# A minibinder against RamA

RamA is a DNA-binding transcriptional regulator from Enterobacterales. The site considered here is a mostly helical surface, where a hydrophobic patch lies among acidic and basic side chains.

Target sequence, possibly a single domain: MDIKKIRKEKINRLVVYEIMQWIDEHLEGPLKVEDVSAKAGYSKWHFQRMFKEVAGISLGRYIKLEKLRRACFLLENTDIPVIEVGFMLGFTSQQVFTRAMRTEMHHTPGAVRRNKPVMKKSSAIKSDES

Starting binder, 77 residues: NEAELRKLGTEFFRYLRENNPEKVIEALREVLKRVETERERDVMLETLRMASRRFSKDPEAYKEIKEIEYKLILMSQ

In silico complex, binder last:
Amino acid sequence: MDIKKIRKEKINRLVVYEIMQWIDEHLEGPLKVEDVSAKAGYSKWHFQRMFKEVAGISLGRYIKLEKLRRACFLLENTDIPVIEVGFMLGFTSQQVFTRAMRTEMHHTPGAVRRNKPVMKKSSAIKSDES
Amino acid sequence: NEAELRKLGTEFFRYLRENNPEKVIEALREVLKRVETERERDVMLETLRMASRRFSKDPEAYKEIKEIEYKLILMSQ
Repeated sequence: MDIKKIRKEKINRLVVYEIMQWIDEHLEGPLKVEDVSAKAGYSKWHFQRMFKEVAGISLGRYIKLEKLRRACFLLENTDIPVIEVGFMLGFTSQQVFTRAMRTEMHHTPGAVRRNKPVMKKSSAIKSDES
Repeated sequence: NEAELRKLGTEFFRYLRENNPEKVIEALREVLKRVETERERDVMLETLRMASRRFSKDPEAYKEIKEIEYKLILMSQ
């Protein structure tokens, strides 16, 4: 077994996990792949490859999913308006935000606000957006 | 009670976004007075962890946030 390869893989995991925590702390506003790569101290291409090897998904997709998870938390637990939630997380419009939520979280922002989908998966969510 | 917790949650996130630890801590203390259910305590614990991370380089704020977290944990025994 190649000790040098094992040590490199361990270092890569530590870097990616540290960056995952940094991403969680900076989800508000635009958070681009370039910003994350610069924070990690790697070229954009190198870090994206490293991230995917460790995390199993692309950096861009990871950021999108984490933003949408934060959106669900905000919608469930605060009175912040849907449009403001989308804006806080860097979405360009409520329509773009709603589509992303429906695609990735399988629920509209309105449905999540009513607090049904997070506690219990629902296959039939009716939009009651306000 | 639920309406008050949602209002305080709204204030917490707005003050967190403003990077204002004094107001964040004030909101957390008000939430602590009002949490009643396990779900409410779980949600509060998550907000406490968010605040701890945001103010990790502010020793006074971090200490106060951790003290609130310890009080919350003791309430759940």

All structures and binding outcomes below came from computation, not experiment. Each variant was made from the best design so far, called the parent, and compared with it. Edits always refer to the binder, which faced the target with helices 1 and 3.

## The acidic rim and the helix 1 face

With R54K/K66E introduced, the predicted affinity held about steady, and the parent was kept. Binder R54 in helix 3 had only grazed target E25 and E28, and lysine made no lasting contact. Position 66 in helix 4 stayed clear of the target with either charge.

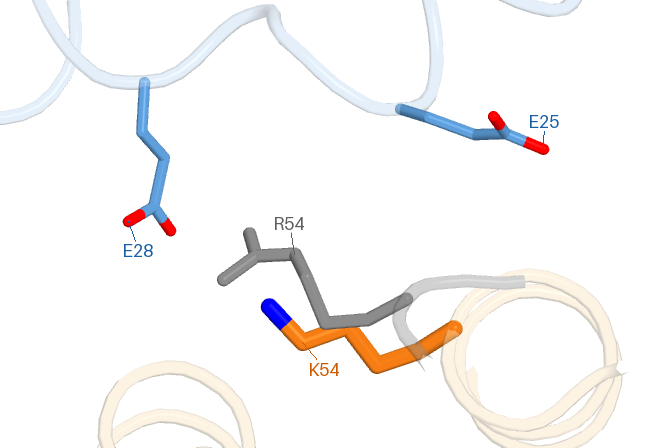
R54K near target E25 and E28, with the old side chain gray, the new one orange and target residues blue. Dashes in these pictures mark polar contacts in a single prediction; only those that persist from model to model count as bonds in the text.

Applied to the parent, G9N/Y15A favored binding in the model and was carried forward. In helix 1, glycine had merely brushed target N77 and T78, whereas asparagine hydrogen-bonded to the backbone of N77. Position 15 made no steady contact before or after, and binder T10 lost its packing against target I80. The new bond plausibly helped, though the edits were not tested separately.

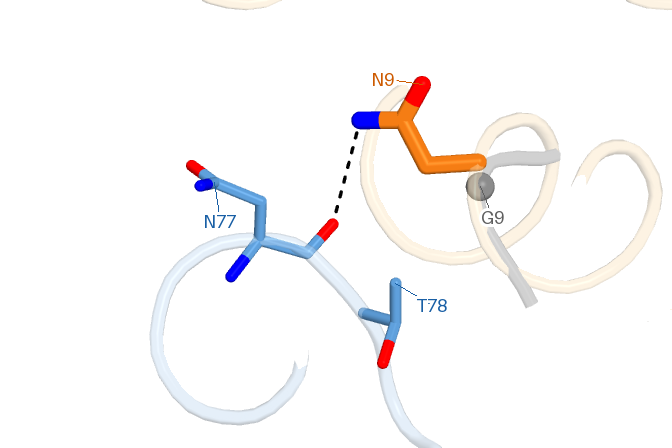
G9N beside target N77 and T78.

Predicted affinity after K7E/R14D stood far below the parent's, and no reliable binding pose emerged. Binder K7 had lightly touched target D79, and R14 had formed a salt bridge with target E84. Both edits put acids near acids, so repulsion was a likely cause.

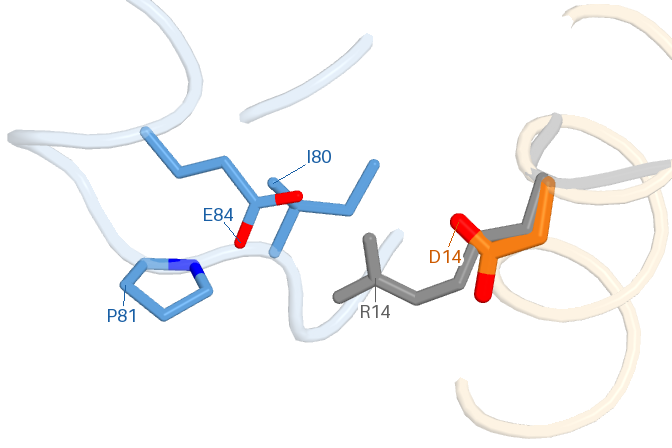
R14D, overlaid on the parent's pose, near target I80, P81 and E84.

## The hydrophobic patch and its borders

With E2L/N9E/F13Y introduced, the predicted affinity fell sharply, leaving no dependable pose. Binder E2 had made no lasting contact, but N9 had bonded to the target backbone and F13 had rested against target F73, L74 and T78. Glutamate cannot donate asparagine's hydrogen bond, and tyrosine brings a hydroxyl into a largely nonpolar patch. Either could have hurt.

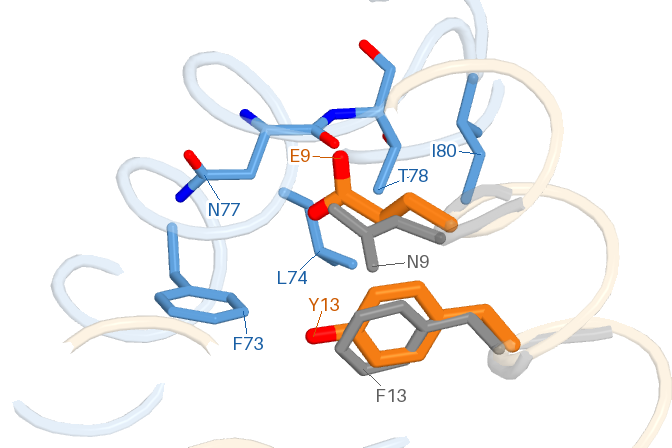
F13Y and N9E, overlaid on the parent's pose, near target F73, L74, N77, T78 and I80.

F13S/V43L/M50D strongly disfavored binding in the model, which could not place the binder with confidence. All three original side chains had touched target F73, with binder V43 also meeting target N77 and M50 meeting target R70. Serine and aspartate probably stripped away too much nonpolar cover.

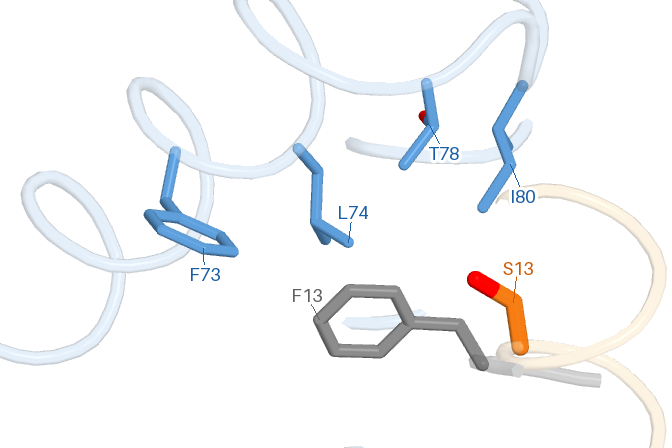
F13S, overlaid on the parent's pose, near target F73, L74, T78 and I80.

Predicted affinity after E2D/R17E/V43L stood far below the parent's, again without a reliable pose. Position 2 had been outside the interface. Binder R17 had paired with target E84 and leaned on M88, so the charge reversal may have caused repulsion. The larger leucine at 43 may also have crowded target F73 and N77.

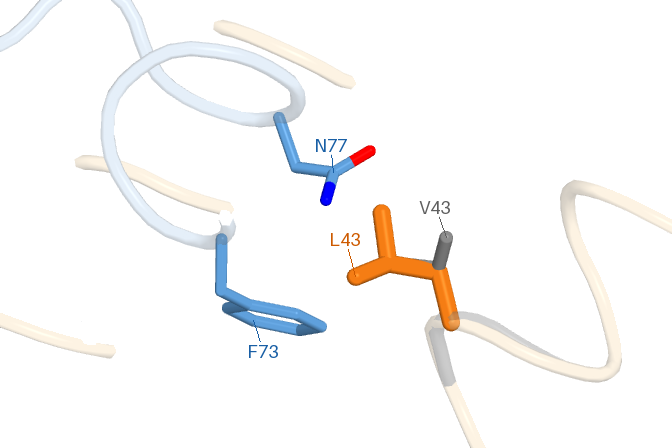
V43L, overlaid on the parent's pose, near target F73 and N77.

## Charged and polar contacts around the patch

With L16K/E18A/E40Q introduced, the predicted affinity rose, and this variant became the parent. Binder L16 had made no steady contact, while lysine formed a salt bridge with target E28, despite lying near the positive target R70. Positions 18 and 40 remained out of contact, though losing their acids may have suited this acid-rich site. Binder R6 exchanged its bonds to the backbone of target E76 and T78 for packing against N77.

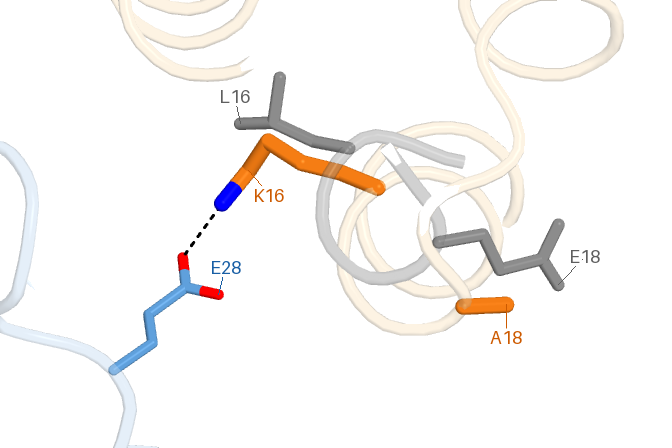
L16K and E18A, shown with target E28.

Applied to the parent, T47N/R49M disfavored binding in the model. Asparagine at 47 lay against target F73 as threonine had, but methionine at 49 gave up arginine's salt bridge with target D24. That loss probably outweighed any relief from removing a positive charge near target R70, although the more polar residue at 47 could have contributed. Binder R6 returned to its earlier backbone bonds.

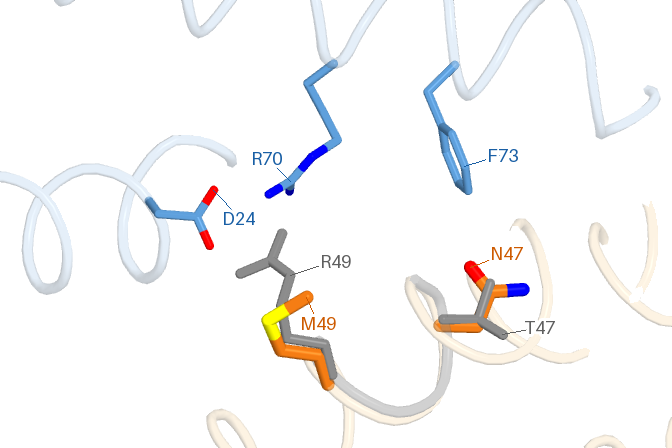
T47N and R49M near target D24, R70 and F73.

Predicted affinity after N9H/R39T stood about level with that of the parent, which was retained. Histidine at 9 packed against target N77 in place of the backbone bond, and threonine at 39 lost arginine's hydrogen bond to the same residue. Neither bond appeared essential, though binder R6 regained its backbone bonds and may have compensated.

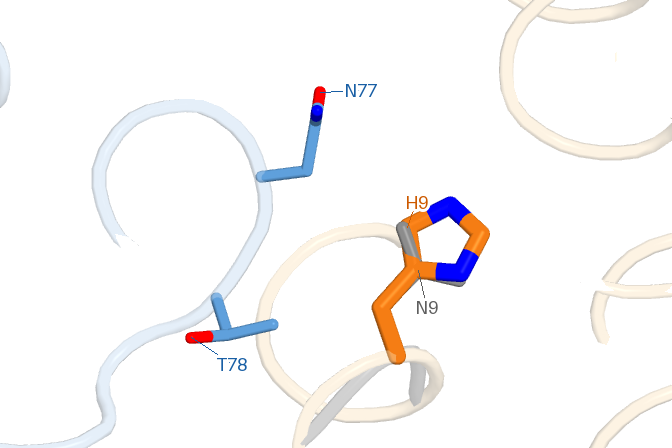
N9H near target N77 and T78, with the parent overlaid on the variant's pose.

With R17M/R39L introduced, the predicted affinity dropped steeply. Methionine kept position 17's contact with target M88 and added one with E28, while leucine at 39 lost the bond to target N77. Since the previous variant had tolerated losing that bond, the contacts did not explain so large a drop. Removing positive charge from position 17, near target acids, was one possibility.

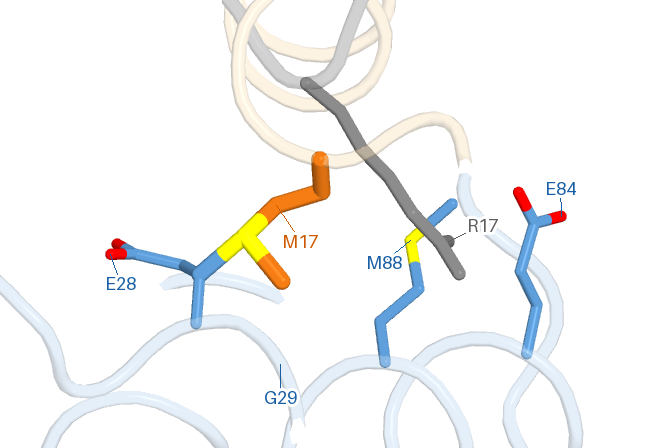
R17M among target E28, G29, E84 and M88.

## The two ends of the interface

R6H/R53Y strongly disfavored binding in the model, and no convincing pose remained. Binder R6 had formed a salt bridge with target D79 and packed against N77 and T78. At the other end, binder R53 had paired with target D24 and lain against E25. The rings replacing them lacked arginine's flexible reach and dependable charge, but their separate effects were unknown.

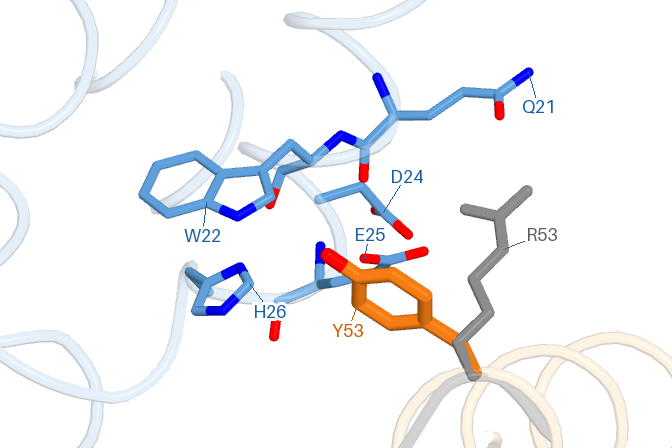
R53Y, overlaid on the parent's pose, near target Q21, W22, D24, E25 and H26.

Predicted affinity after R39H/M50L/R53A stood roughly level with the parent's, so the edits were not kept. Histidine at 39 only skimmed target N77, and leucine at 50 held on to target R70 but left F73. Alanine at 53 still touched target E25 without bridging to D24. That salt bridge therefore seemed dispensable, perhaps because binder R49 also served D24.

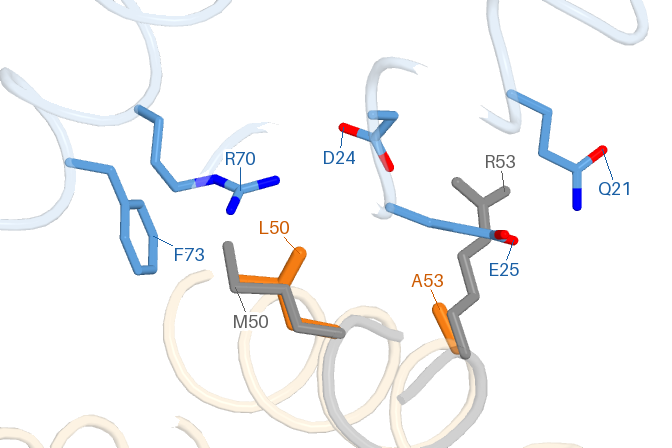
R53A and M50L near target Q21, D24, E25, R70 and F73.

With T10H/E46A introduced, the predicted affinity fell sharply and the pose became uncertain. Binder T10 had hydrogen-bonded to the backbone of target D79 and touched I80, a close fit that histidine may have been too bulky for. Alanine also shortened a helix 3 side chain that had rested on target F73.

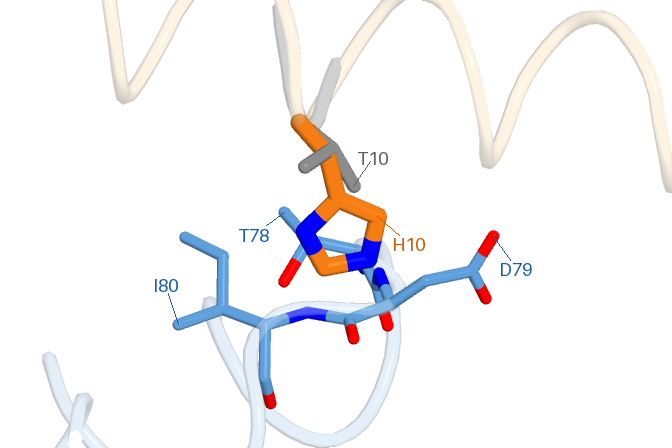
T10H, overlaid on the parent's pose, near target T78, D79 and I80.

F13I/R14Y/R53A strongly disfavored binding in the model, with no reliable pose. The edits removed the binder's ring against target F73, L74, T78 and I80, along with its salt bridges from 14 to target E84 and from 53 to target D24. R53A had already been tolerated in another combination, which pointed toward helix 1, where branched isoleucine may have filled the ring's place poorly.

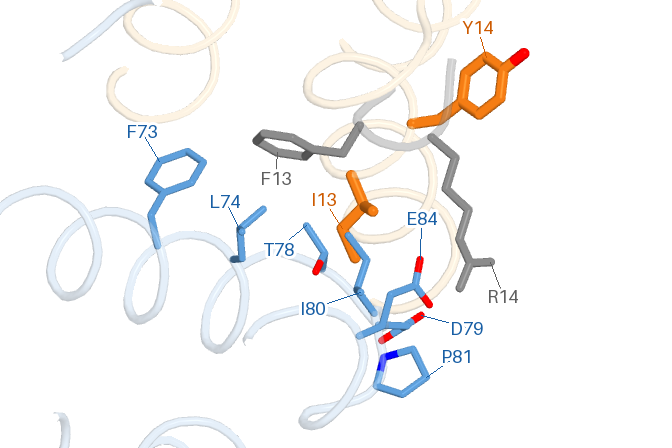
F13I and R14Y, overlaid on the parent's pose, near target F73, L74, T78, D79, I80, P81 and E84.

Predicted affinity after R14Y/M50L/S56K stood above the parent's, and all three edits were carried forward. Tyrosine at 14 replaced the salt bridge to target E84 with a hydrogen bond and packed against both E84 and I80. Lysine at 56, in a loop where serine had made no steady contact, formed a salt bridge with target E25. Leucine at 50 again touched only target R70, and binder R6 recovered its backbone bonds. The gain plausibly came from 14 or 56, and tyrosine's presence here made F13I the likelier cause of the preceding loss.

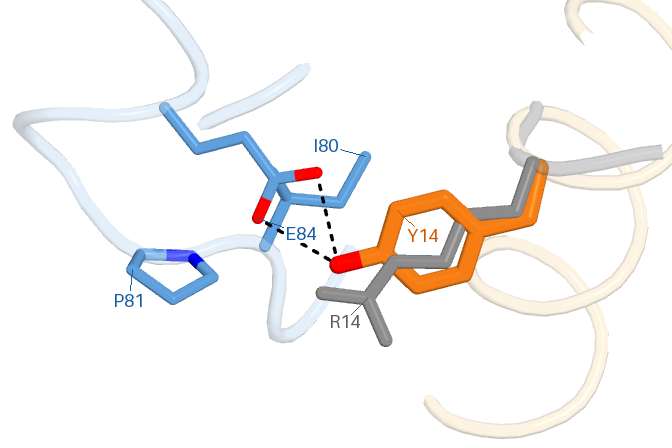
R14Y beside target I80, P81 and E84.

With Y14F/K16S/R53E introduced, the predicted affinity fell steeply, and no dependable pose was found. Phenylalanine lacked the hydroxyl that had bonded to target E84, and serine could not keep the salt bridge to target E28. Glutamate at 53 brought negative charge toward target D24 and E25, probably a harsher change than alanine.

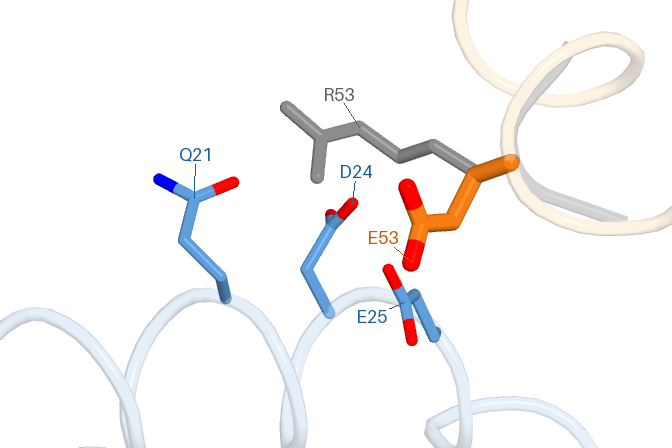
R53E, overlaid on the parent's pose, near target Q21, D24 and E25.

## What the site wants

The best design carried G9N/R14Y/Y15A/L16K/E18A/E40Q/M50L/S56K. It was predicted to bind far better than the starting binder, with a confidently modelled interface.

Final binder: NEAELRKLNTEFFYAKRANNPEKVIEALREVLKRVETERQRDVMLETLRLASRRFKKDPEAYKEIKEIEYKLILMSQ

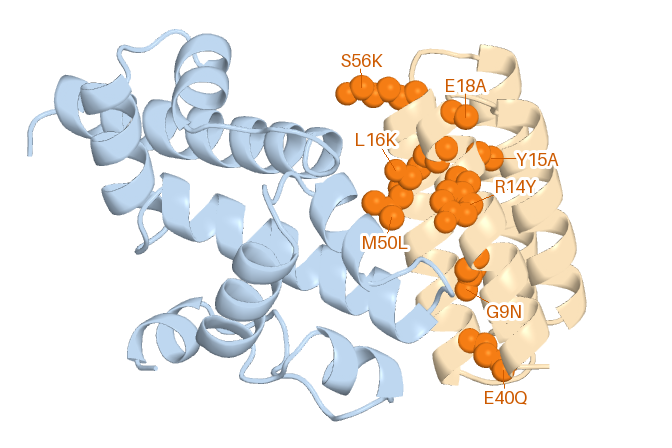
The final complex, with the target pale blue, the binder pale orange and side chains changed from the start as orange spheres.

The predictions favored a close-fitting core around target F73, with phenylalanine at binder position 13 supported by V43, E46 and T47. Methionine or leucine could serve at 50. Along helix 1, they favored arginine at 6 and a small hydroxyl side chain at 10 by target D79, asparagine or histidine at 9 by target N77, and tyrosine or arginine at 14 by target E84.

Around that core, the models preferred positive side chains: K16 for target E28, R49 for D24, K56 for E25, and R17 beside M88. The arginines at 39 and 53 were replaceable in some combinations. Because edits always came in groups, these assignments remain inferences. The predictions argued against acids at binder positions 14, 17 and 53, against replacing F13, and against extra bulk at 10 or 43.